Substitutions in a minibinder directed at a TusA family sulfurtransferase

The target is a sulfurtransferase TusA family protein from Pseudomonadaceae.

Target sequence: MNAQDYQADVELDASGLRCPIPLLKTRMELKRLEVGQVLLIISTDTGTKRDFHSFVAATTHKLIKEEDDGSGTYRFWLEVGARS

Starting binder sequence: SRRLRRRAIRRVERIHERLAREAPSPETARRIRRAGLVFAVRLHREGLLEAFARLSESDAVIISRAAADSYLRNGGKDEDEAEEYDDLKAELQ

Structure prediction before any mutation:
Amino acid sequence: MNAQDYQADVELDASGLRCPIPLLKTRMELKRLEVGQVLLIISTDTGTKRDFHSFVAATTHKLIKEEDDGSGTYRFWLEVGARS
Amino acid sequence: SRRLRRRAIRRVERIHERLAREAPSPETARRIRRAGLVFAVRLHREGLLEAFARLSESDAVIISRAAADSYLRNGGKDEDEAEEYDDLKAELQ
Repeated sequence: MNAQDYQADVELDASGLRCPIPLLKTRMELKRLEVGQVLLIISTDTGTKRDFHSFVAATTHKLIKEEDDGSGTYRFWLEVGARS
Repeated sequence: SRRLRRRAIRRVERIHERLAREAPSPETARRIRRAGLVFAVRLHREGLLEAFARLSESDAVIISRAAADSYLRNGGKDEDEAEEYDDLKAELQ
């Protein structure tokens, strides 16, 4: 599998949105997805990066990939986990 | 609905008051309460009040704590949002 070609089932573009709106939108999208599906979140807010890690740690979802492109854009690939 | 949006506002106020009681100083407590006002307005602007009202309590607390942290980090000077809060509450009464 090519790491650059990782696909997501749903993409949430939260660029330009300030914390905590990207996190709320992420939670909303996760409720619509099935276990095993992958959500890509795109954000440009550094507060969201920190909050995202804390959020994911409190859930059954898995952060399977994260990118920082150096230009201020962050990408998170989140695999939907089983209910806890 | 208007009732559900009022519920969201009351939820934000309740959670931020709880967070403020845990603050290390009265100054930080005041800023946390103001962060709640700003957060409620942002939810309204994005059309997310009803979604927030429907969250589990644990998610609502996590997201509200993130809102307070963001406000504290960014200096918390958004006069437009604070002024809009009073209008929002009046509209939803």

All structures and effects on binding described here are computational predictions, not laboratory measurements.

The binder is first changed by Gly36Ala/Leu55Phe/Ala67His. Its loop residue Leu55 rests against target Leu24, Ala67 in helix 4 meets target Pro20, and Gly36 has no stable contact. What follows for predicted binding is no net effect, and the starting design is kept. The phenylalanine additionally reaches target Arg27 and Met28, His67 stays on Pro20, and binder Arg73 gains a salt bridge to target Asp51. Extra contacts evidently need not bring a benefit.

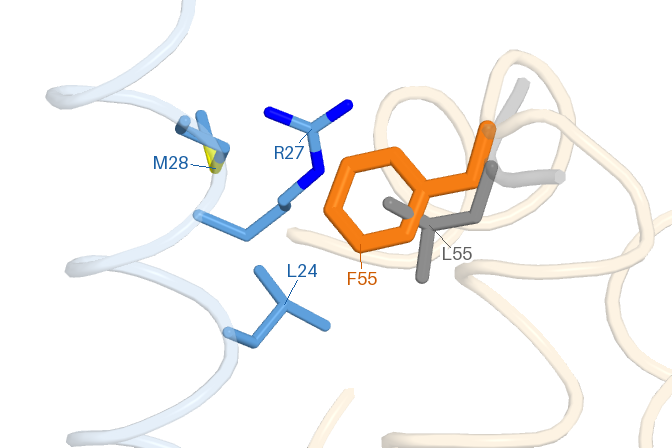
Leu55Phe beside target Leu24, Arg27 and Met28, with the old side chain gray, the new one orange and target residues blue. Each close-up shows one of several predicted models, with close polar atoms joined by dashes; the discussion ignores those that don't recur across predictions.

Glu46Phe/Asp59Trp/Ser70Gly replaces a glutamate that grazes target Leu17 and Ile21, an aspartate salt-bridged to target Arg27, and a serine against target Cys19. In this variant, the binder's modelled hold on the target is essentially unchanged, and the substitutions are dropped. Phe46 settles against Leu17 and Ile21, and Trp59 lies on target Arg27, Phe55 and Thr59. The added nonpolar contact may offset losing the salt bridge and the Cys19 contact.

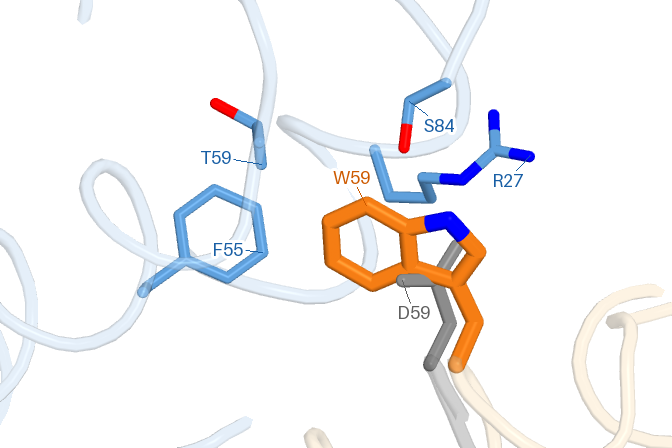
Asp59Trp with target Arg27, Phe55, Thr59 and Ser84.

Ala66Lys/Ser70Leu alters two helix 4 residues that touch target Asp51 and Cys19, respectively. As a variant of the starting design, it is predicted to be a weaker binder and is discarded. Lys66 pairs with Asp51 and touches target Leu23, and Leu70 remains on Cys19, but binder Leu55 loses target Leu24. The larger side chains may shift the binder at a cost that the new salt bridge does not repay.

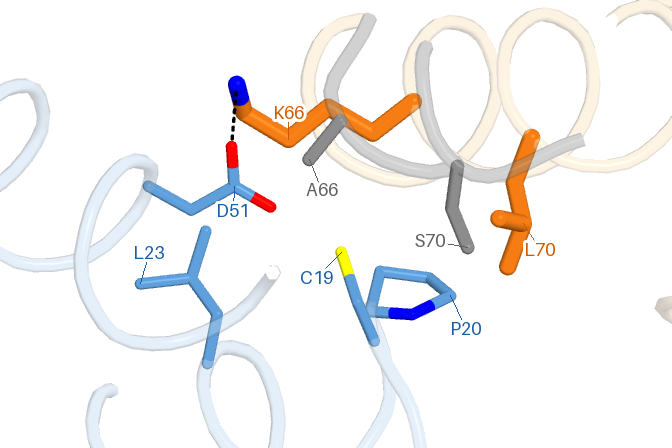
Ala66Lys/Ser70Leu with target Cys19, Pro20, Leu23 and Asp51.

In Leu48Pro/Ile62Leu, the original helix 3 leucine covers target Ile21, Leu24, Lys25 and Met28, while the isoleucine only brushes target Leu23, Phe55 and Ala58. This variant is about level with the starting design in computed binding and is not retained. Pro48 makes only glancing contact. Possible compensation comes from Leu62 lying against target Phe55, and from salt bridges linking binder Glu46 and Arg73 to target Arg18 and Asp51.

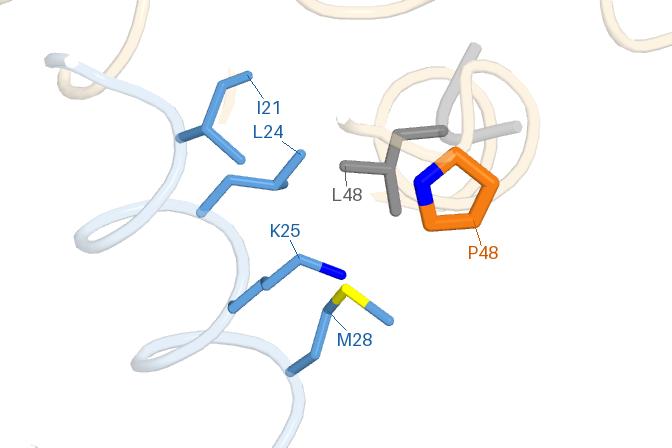
Leu48Pro with target Ile21, Leu24, Lys25 and Met28.

Gly36Ala/Ala67Phe/Ser70His changes the noncontacting glycine and the small residues facing target Pro20 and Cys19. Against the target, it makes for a better predicted binder and becomes the best design so far. Phe67 spans Cys19 and Pro20, while His70 touches Cys19 and hydrogen-bonds to target Asp51. Binder Arg42, Ile62 and Arg73 gain contacts with target Pro20, Phe55 and Asp51, respectively, although binder Ile63 leaves Pro20. Aromatic rings stack well on proline, and histidine can donate a hydrogen bond to a carboxylate, so both plausibly help, but neither is tested alone.

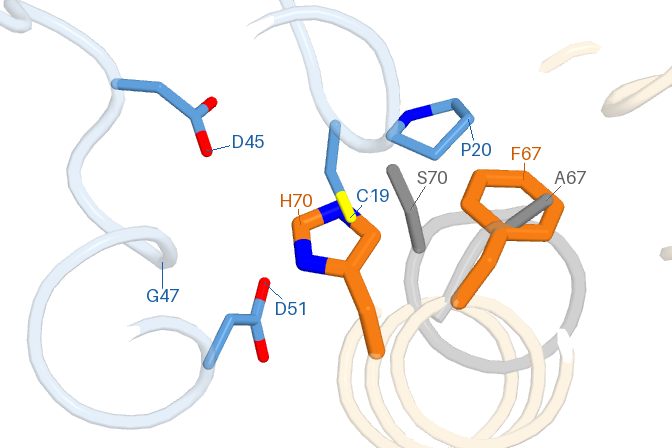
Ser70His and Ala67Phe with target Cys19, Pro20, Asp45, Gly47 and Asp51.

This new binder is changed by Asp59Arg/Phe67Ile/Glu81Gln. Beforehand, Asp59 and Glu81 form salt bridges with target Arg27 and Arg18, and Phe67 covers target Cys19 and Pro20. What follows for predicted binding is severe impairment. The variant cannot be placed reliably on the target, so its contacts are unknown. Removing two acidic partners of target arginines is a plausible cause, as is losing the ring.

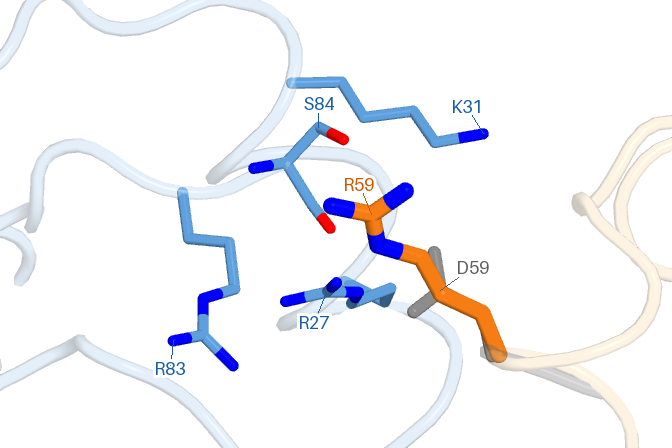
Asp59Arg, with the variant superimposed on the earlier design's pose, beside target Arg27, Lys31, Arg83 and Ser84.

Leu55Tyr/Glu81Ser replaces the loop leucine on target Leu24 and the helix 5 glutamate paired with target Arg18. In this variant, the binder's expected hold is much weaker than that of the best design so far. Tyr55 hydrogen-bonds to the Leu24 backbone and also reaches target Arg27 and Met28, whereas Ser81 has no lasting contact. The lost salt bridge may outweigh these gains, though the tyrosine could itself be unfavorable.

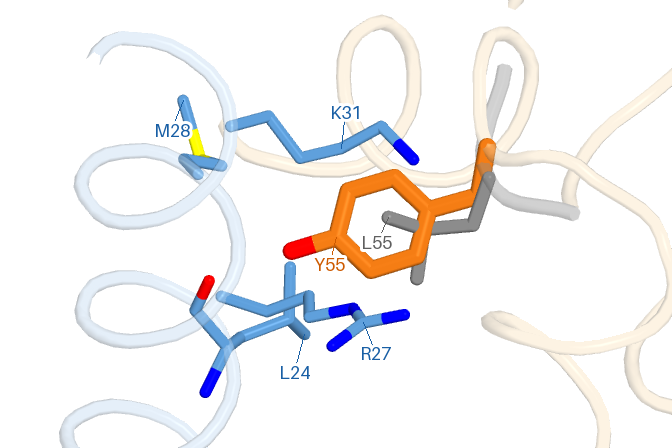
Leu55Tyr with target Leu24, Arg27, Met28 and Lys31.

Asp59Lys/Phe67Ile/Glu81Arg revisits the acids paired with target Arg27 and Arg18 and the ring over target Cys19 and Pro20. As a variant of the best design so far, it is predicted to be a far weaker binder. No dependable arrangement of the complex emerges. Repulsion between the new positive charges and the target arginines would fit, but cannot be separated from the change at position 67.

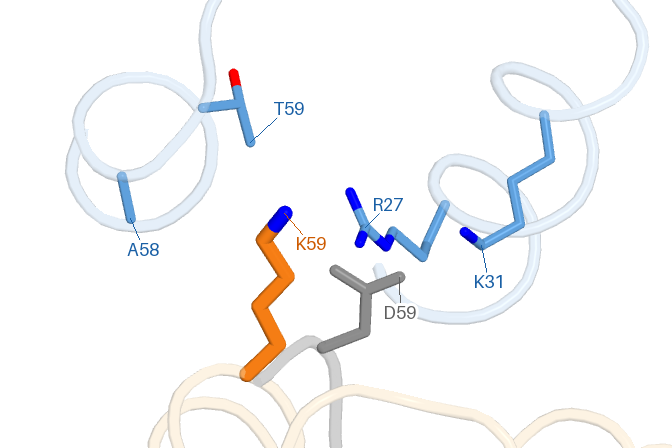
Asp59Lys with target Arg27, Lys31, Ala58 and Thr59.

Glu46Leu/Leu55Phe alters residues lying against target Ile21 and Leu24. This variant is a much weaker binder in the model than the best design so far. Leu46 keeps Ile21, and the phenylalanine adds target Arg27 and Met28. Among other rearrangements, binder Arg42 moves from target Pro20 to Ile21, and binder His70 loses its hydrogen bond to target Asp51. Because Leu55Phe earlier appeared in a neutral variant, the cost may lie with Glu46Leu or with a changed fit in this background.

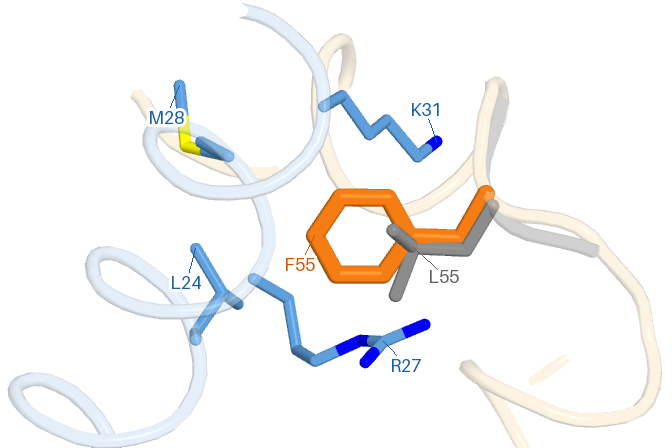
Leu55Phe with target Leu24, Arg27, Met28 and Lys31.

Ala82Thr/Lys89Glu changes two helix 5 residues with no persistent target contact. Against the target, it makes for a better predicted binder, and both substitutions are carried forward into the best design so far. Neither new residue makes a stable contact either, so the contacts do not explain the gain.

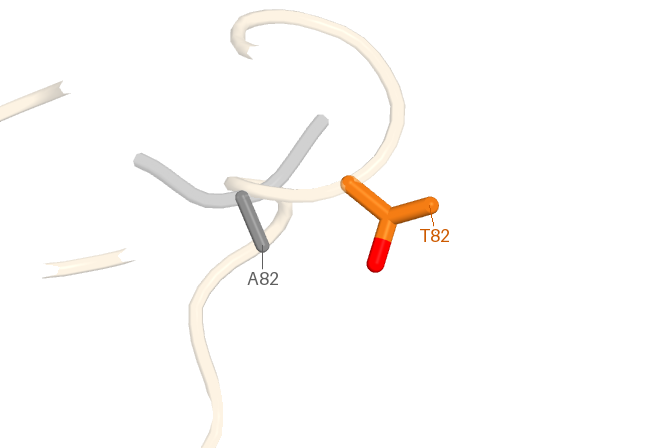
Ala82Thr, with no target residue near enough to be drawn.

The updated binder is changed by Phe67His/Lys77Ile. Phe67 covers target Cys19 and Pro20, while the binder's loop residue Lys77 has no regular partner on the target. What follows for computed binding is a large impairment. His67 retains only Pro20, Ile77 gains no contact, and binder Leu43 loses its contacts with target Pro20 and Leu24. A smaller, more polar ring probably covers this target loop less well.

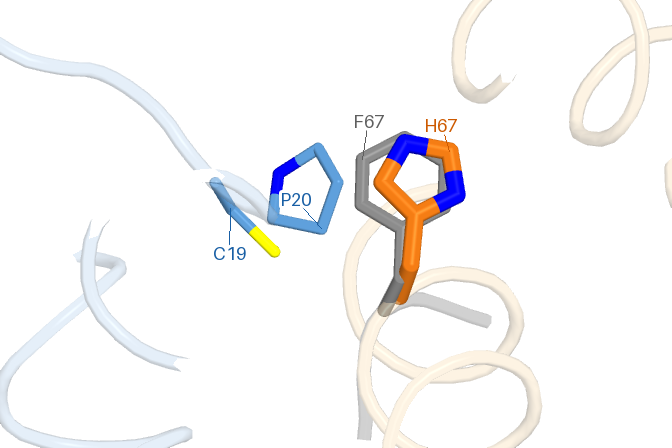
Phe67His with target Cys19 and Pro20.

Leu55Val/Arg73Lys/Glu79Arg replaces the leucine on target Leu24, an arginine that lies against target Arg50 and pairs with target Asp51, and a noncontacting loop glutamate. In this variant, the binder's predicted hold is much weaker. Val55 only skims target Leu24 and Lys31, and Lys73 loses the salt bridge while staying near the like charge of Arg50. Binder Leu43 also disengages. These losses seem to outweigh new contacts from binder Phe52 to Leu24 and from binder Asp59 to Lys31.

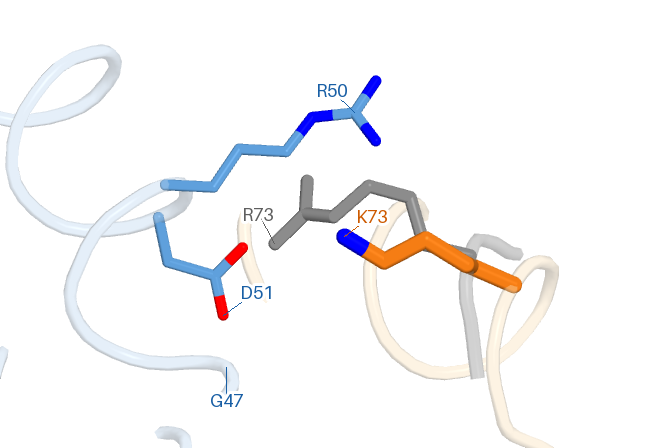
Arg73Lys with target Gly47, Arg50 and Asp51.

In Leu48Tyr/Leu55Tyr/His70Tyr, the two original leucines together cover target Ile21, Leu24 and Met28, and the histidine meets target Cys19 and Asp51. As a variant of the best design so far, it is expected to be a far weaker binder. Tyr48 hydrogen-bonds to target Lys25 and Tyr55 to the Leu24 backbone, and Tyr70 has a backbone hydrogen bond with Asp51, but binder Leu43 leaves target Pro20. Three bulky rings may disturb the fit despite these bonds.

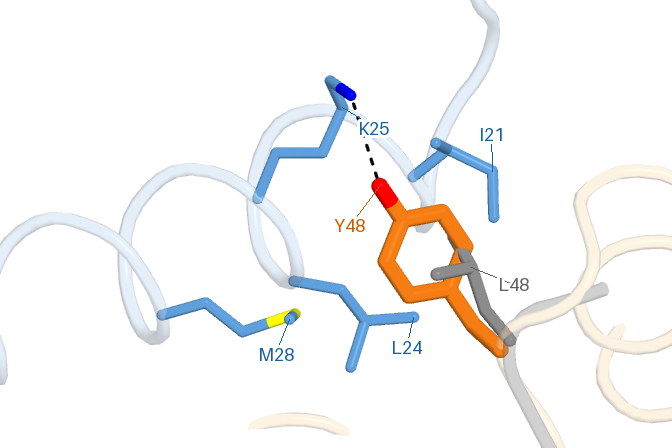
Leu48Tyr with target Ile21, Leu24, Lys25 and Met28.

The next variant is Arg42Asn/Leu48Tyr/Ile62Leu. Binder Arg42 touches target Arg18 and Pro20 and hydrogen-bonds to the backbone of target Cys19, Leu48 covers target Ile21, Leu24 and Met28, and Ile62 meets target Phe55 and Ala58. The variant is a much weaker predicted binder than the best design so far. Its placement is too uncertain to assign contacts. Asparagine may be too short to replace the arginine, although the other substitutions could contribute.

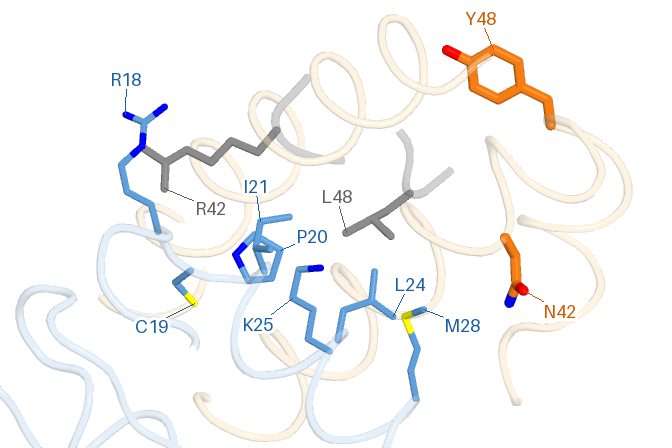
Leu48Tyr and Arg42Asn, with the variant superimposed on the earlier design's pose, beside target Arg18, Cys19, Pro20, Ile21, Leu24, Lys25 and Met28.

Val12Ile/Phe67Ala/His70Ser alters a noncontacting helix 1 valine and restores the starting residues where two rings meet target Cys19, Pro20 and Asp51. Against the target, it makes for a far worse binder in the model. Ala67 touches only Pro20 and Ser70 only Cys19. Binder Ile63 regains Pro20, but binder Arg42 and Leu43 lose it, suggesting that the rings also help seat helix 2.

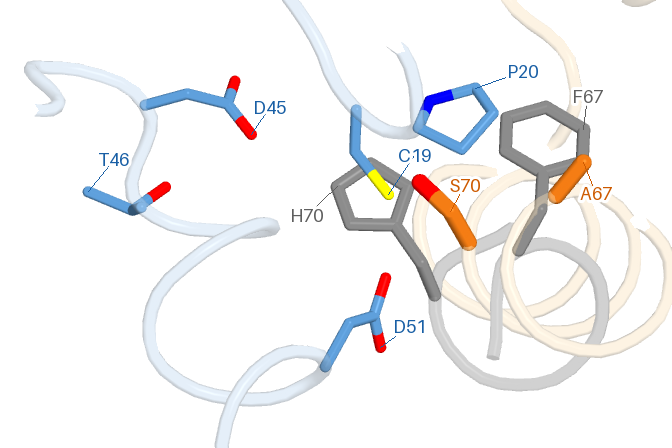
His70Ser and Phe67Ala with target Cys19, Pro20, Asp45, Thr46 and Asp51.

The binder is next changed by Leu43Ile/Phe67Leu. Leu43 lies against target Pro20 and Leu24, and Phe67 against target Cys19 and Pro20. What follows for predicted binding is severe impairment. Ile43 trades Pro20 for target Ile21, Leu67 keeps both partners, and binder Ile63 loses target Phe55. Both substitutions preserve hydrophobicity, so side-chain shape appears to matter around Pro20.

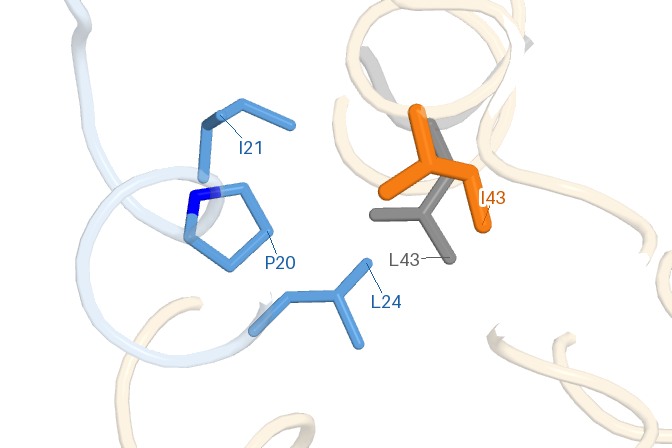
Leu43Ile with target Pro20, Ile21 and Leu24.

His44Arg/Phe67Ala/His70Ser replaces a helix 2 histidine without stable target contact and the two rings facing target Cys19, Pro20 and Asp51. In this variant, the binder's computed hold is much weaker. Arg44 finds no partner, Ala67 and Ser70 keep only Pro20 and Cys19, and binder Arg42 and Leu43 again leave Pro20. A similar result with a different third substitution points to the shared loss of the rings.

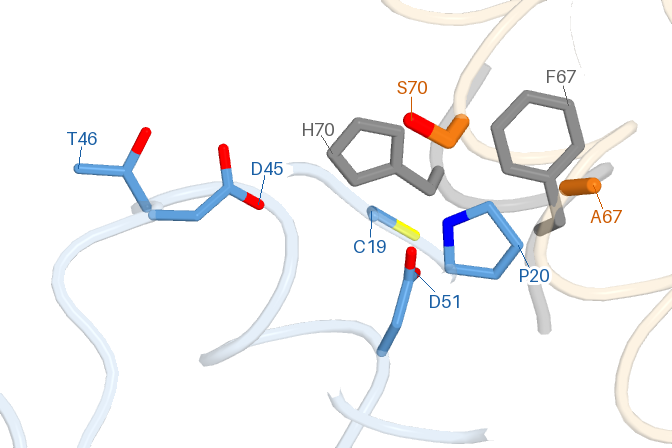
His70Ser and Phe67Ala beside target Cys19, Pro20, Asp45, Thr46 and Asp51.

Leu43Asp/Glu46Pro/Arg73Asp changes the leucine on target Pro20 and Leu24, the glutamate on target Ile21, and the arginine paired with target Asp51. Against the target, it makes for a far worse predicted binder. The model offers no trustworthy binding geometry. Each substitution could contribute, since Asp43 would bring charge to a nonpolar patch, Pro46 could distort helix 2, and Asp73 could repel Asp51.

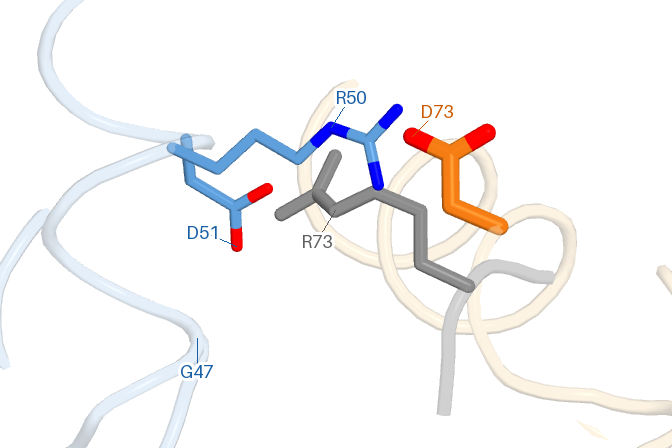
Arg73Asp with target Gly47, Arg50 and Asp51.

The best design overall carries Gly36Ala/Ala67Phe/Ser70His/Ala82Thr/Lys89Glu. It is predicted to bind far better than the starting design, and its interface is modelled with confidence.

Final binder sequence: SRRLRRRAIRRVERIHERLAREAPSPETARRIRRAALVFAVRLHREGLLEAFARLSESDAVIISRAFADHYLRNGGKDEDETEEYDDLEAELQ

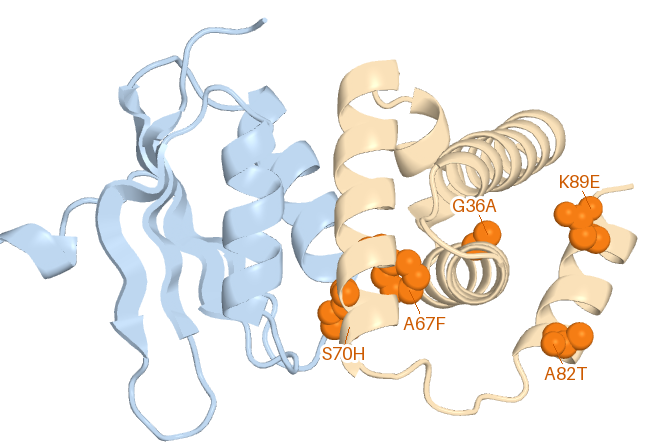
The final complex, with the target pale blue, the binder pale orange and side chains that differ from the start shown as orange spheres.

The predictions favor a binder that closely covers the target's Cys19 and Pro20 loop, using phenylalanine at 67, leucine at 43, Phe39 against the proline and Arg42 reaching the loop backbone. Beside these, binder His70 and Arg73 supply a hydrogen bond and a salt bridge to target Asp51. Aliphatic side chains at binder positions 48, 51, 55, 62 and 63 cover the helical surface around target Leu24, Met28 and Phe55, and binder Asp59 pairs with target Arg27. Thr82 and Glu89 are favored as a pair for reasons that remain unclear. Keeping Glu81 also appears prudent, although its salt bridge is not among the final contacts.

The predictions disfavor variants with smaller residues at 67, positive charge at 59 and 81, or replacements for Arg42, Leu43 or Arg73, and they show no advantage in aromatic bulk at 48 or 55. These preferences are inferred from combined substitutions, but together they suggest that a close fit around target Cys19, Pro20 and Asp51 is worth more than additional contacts elsewhere.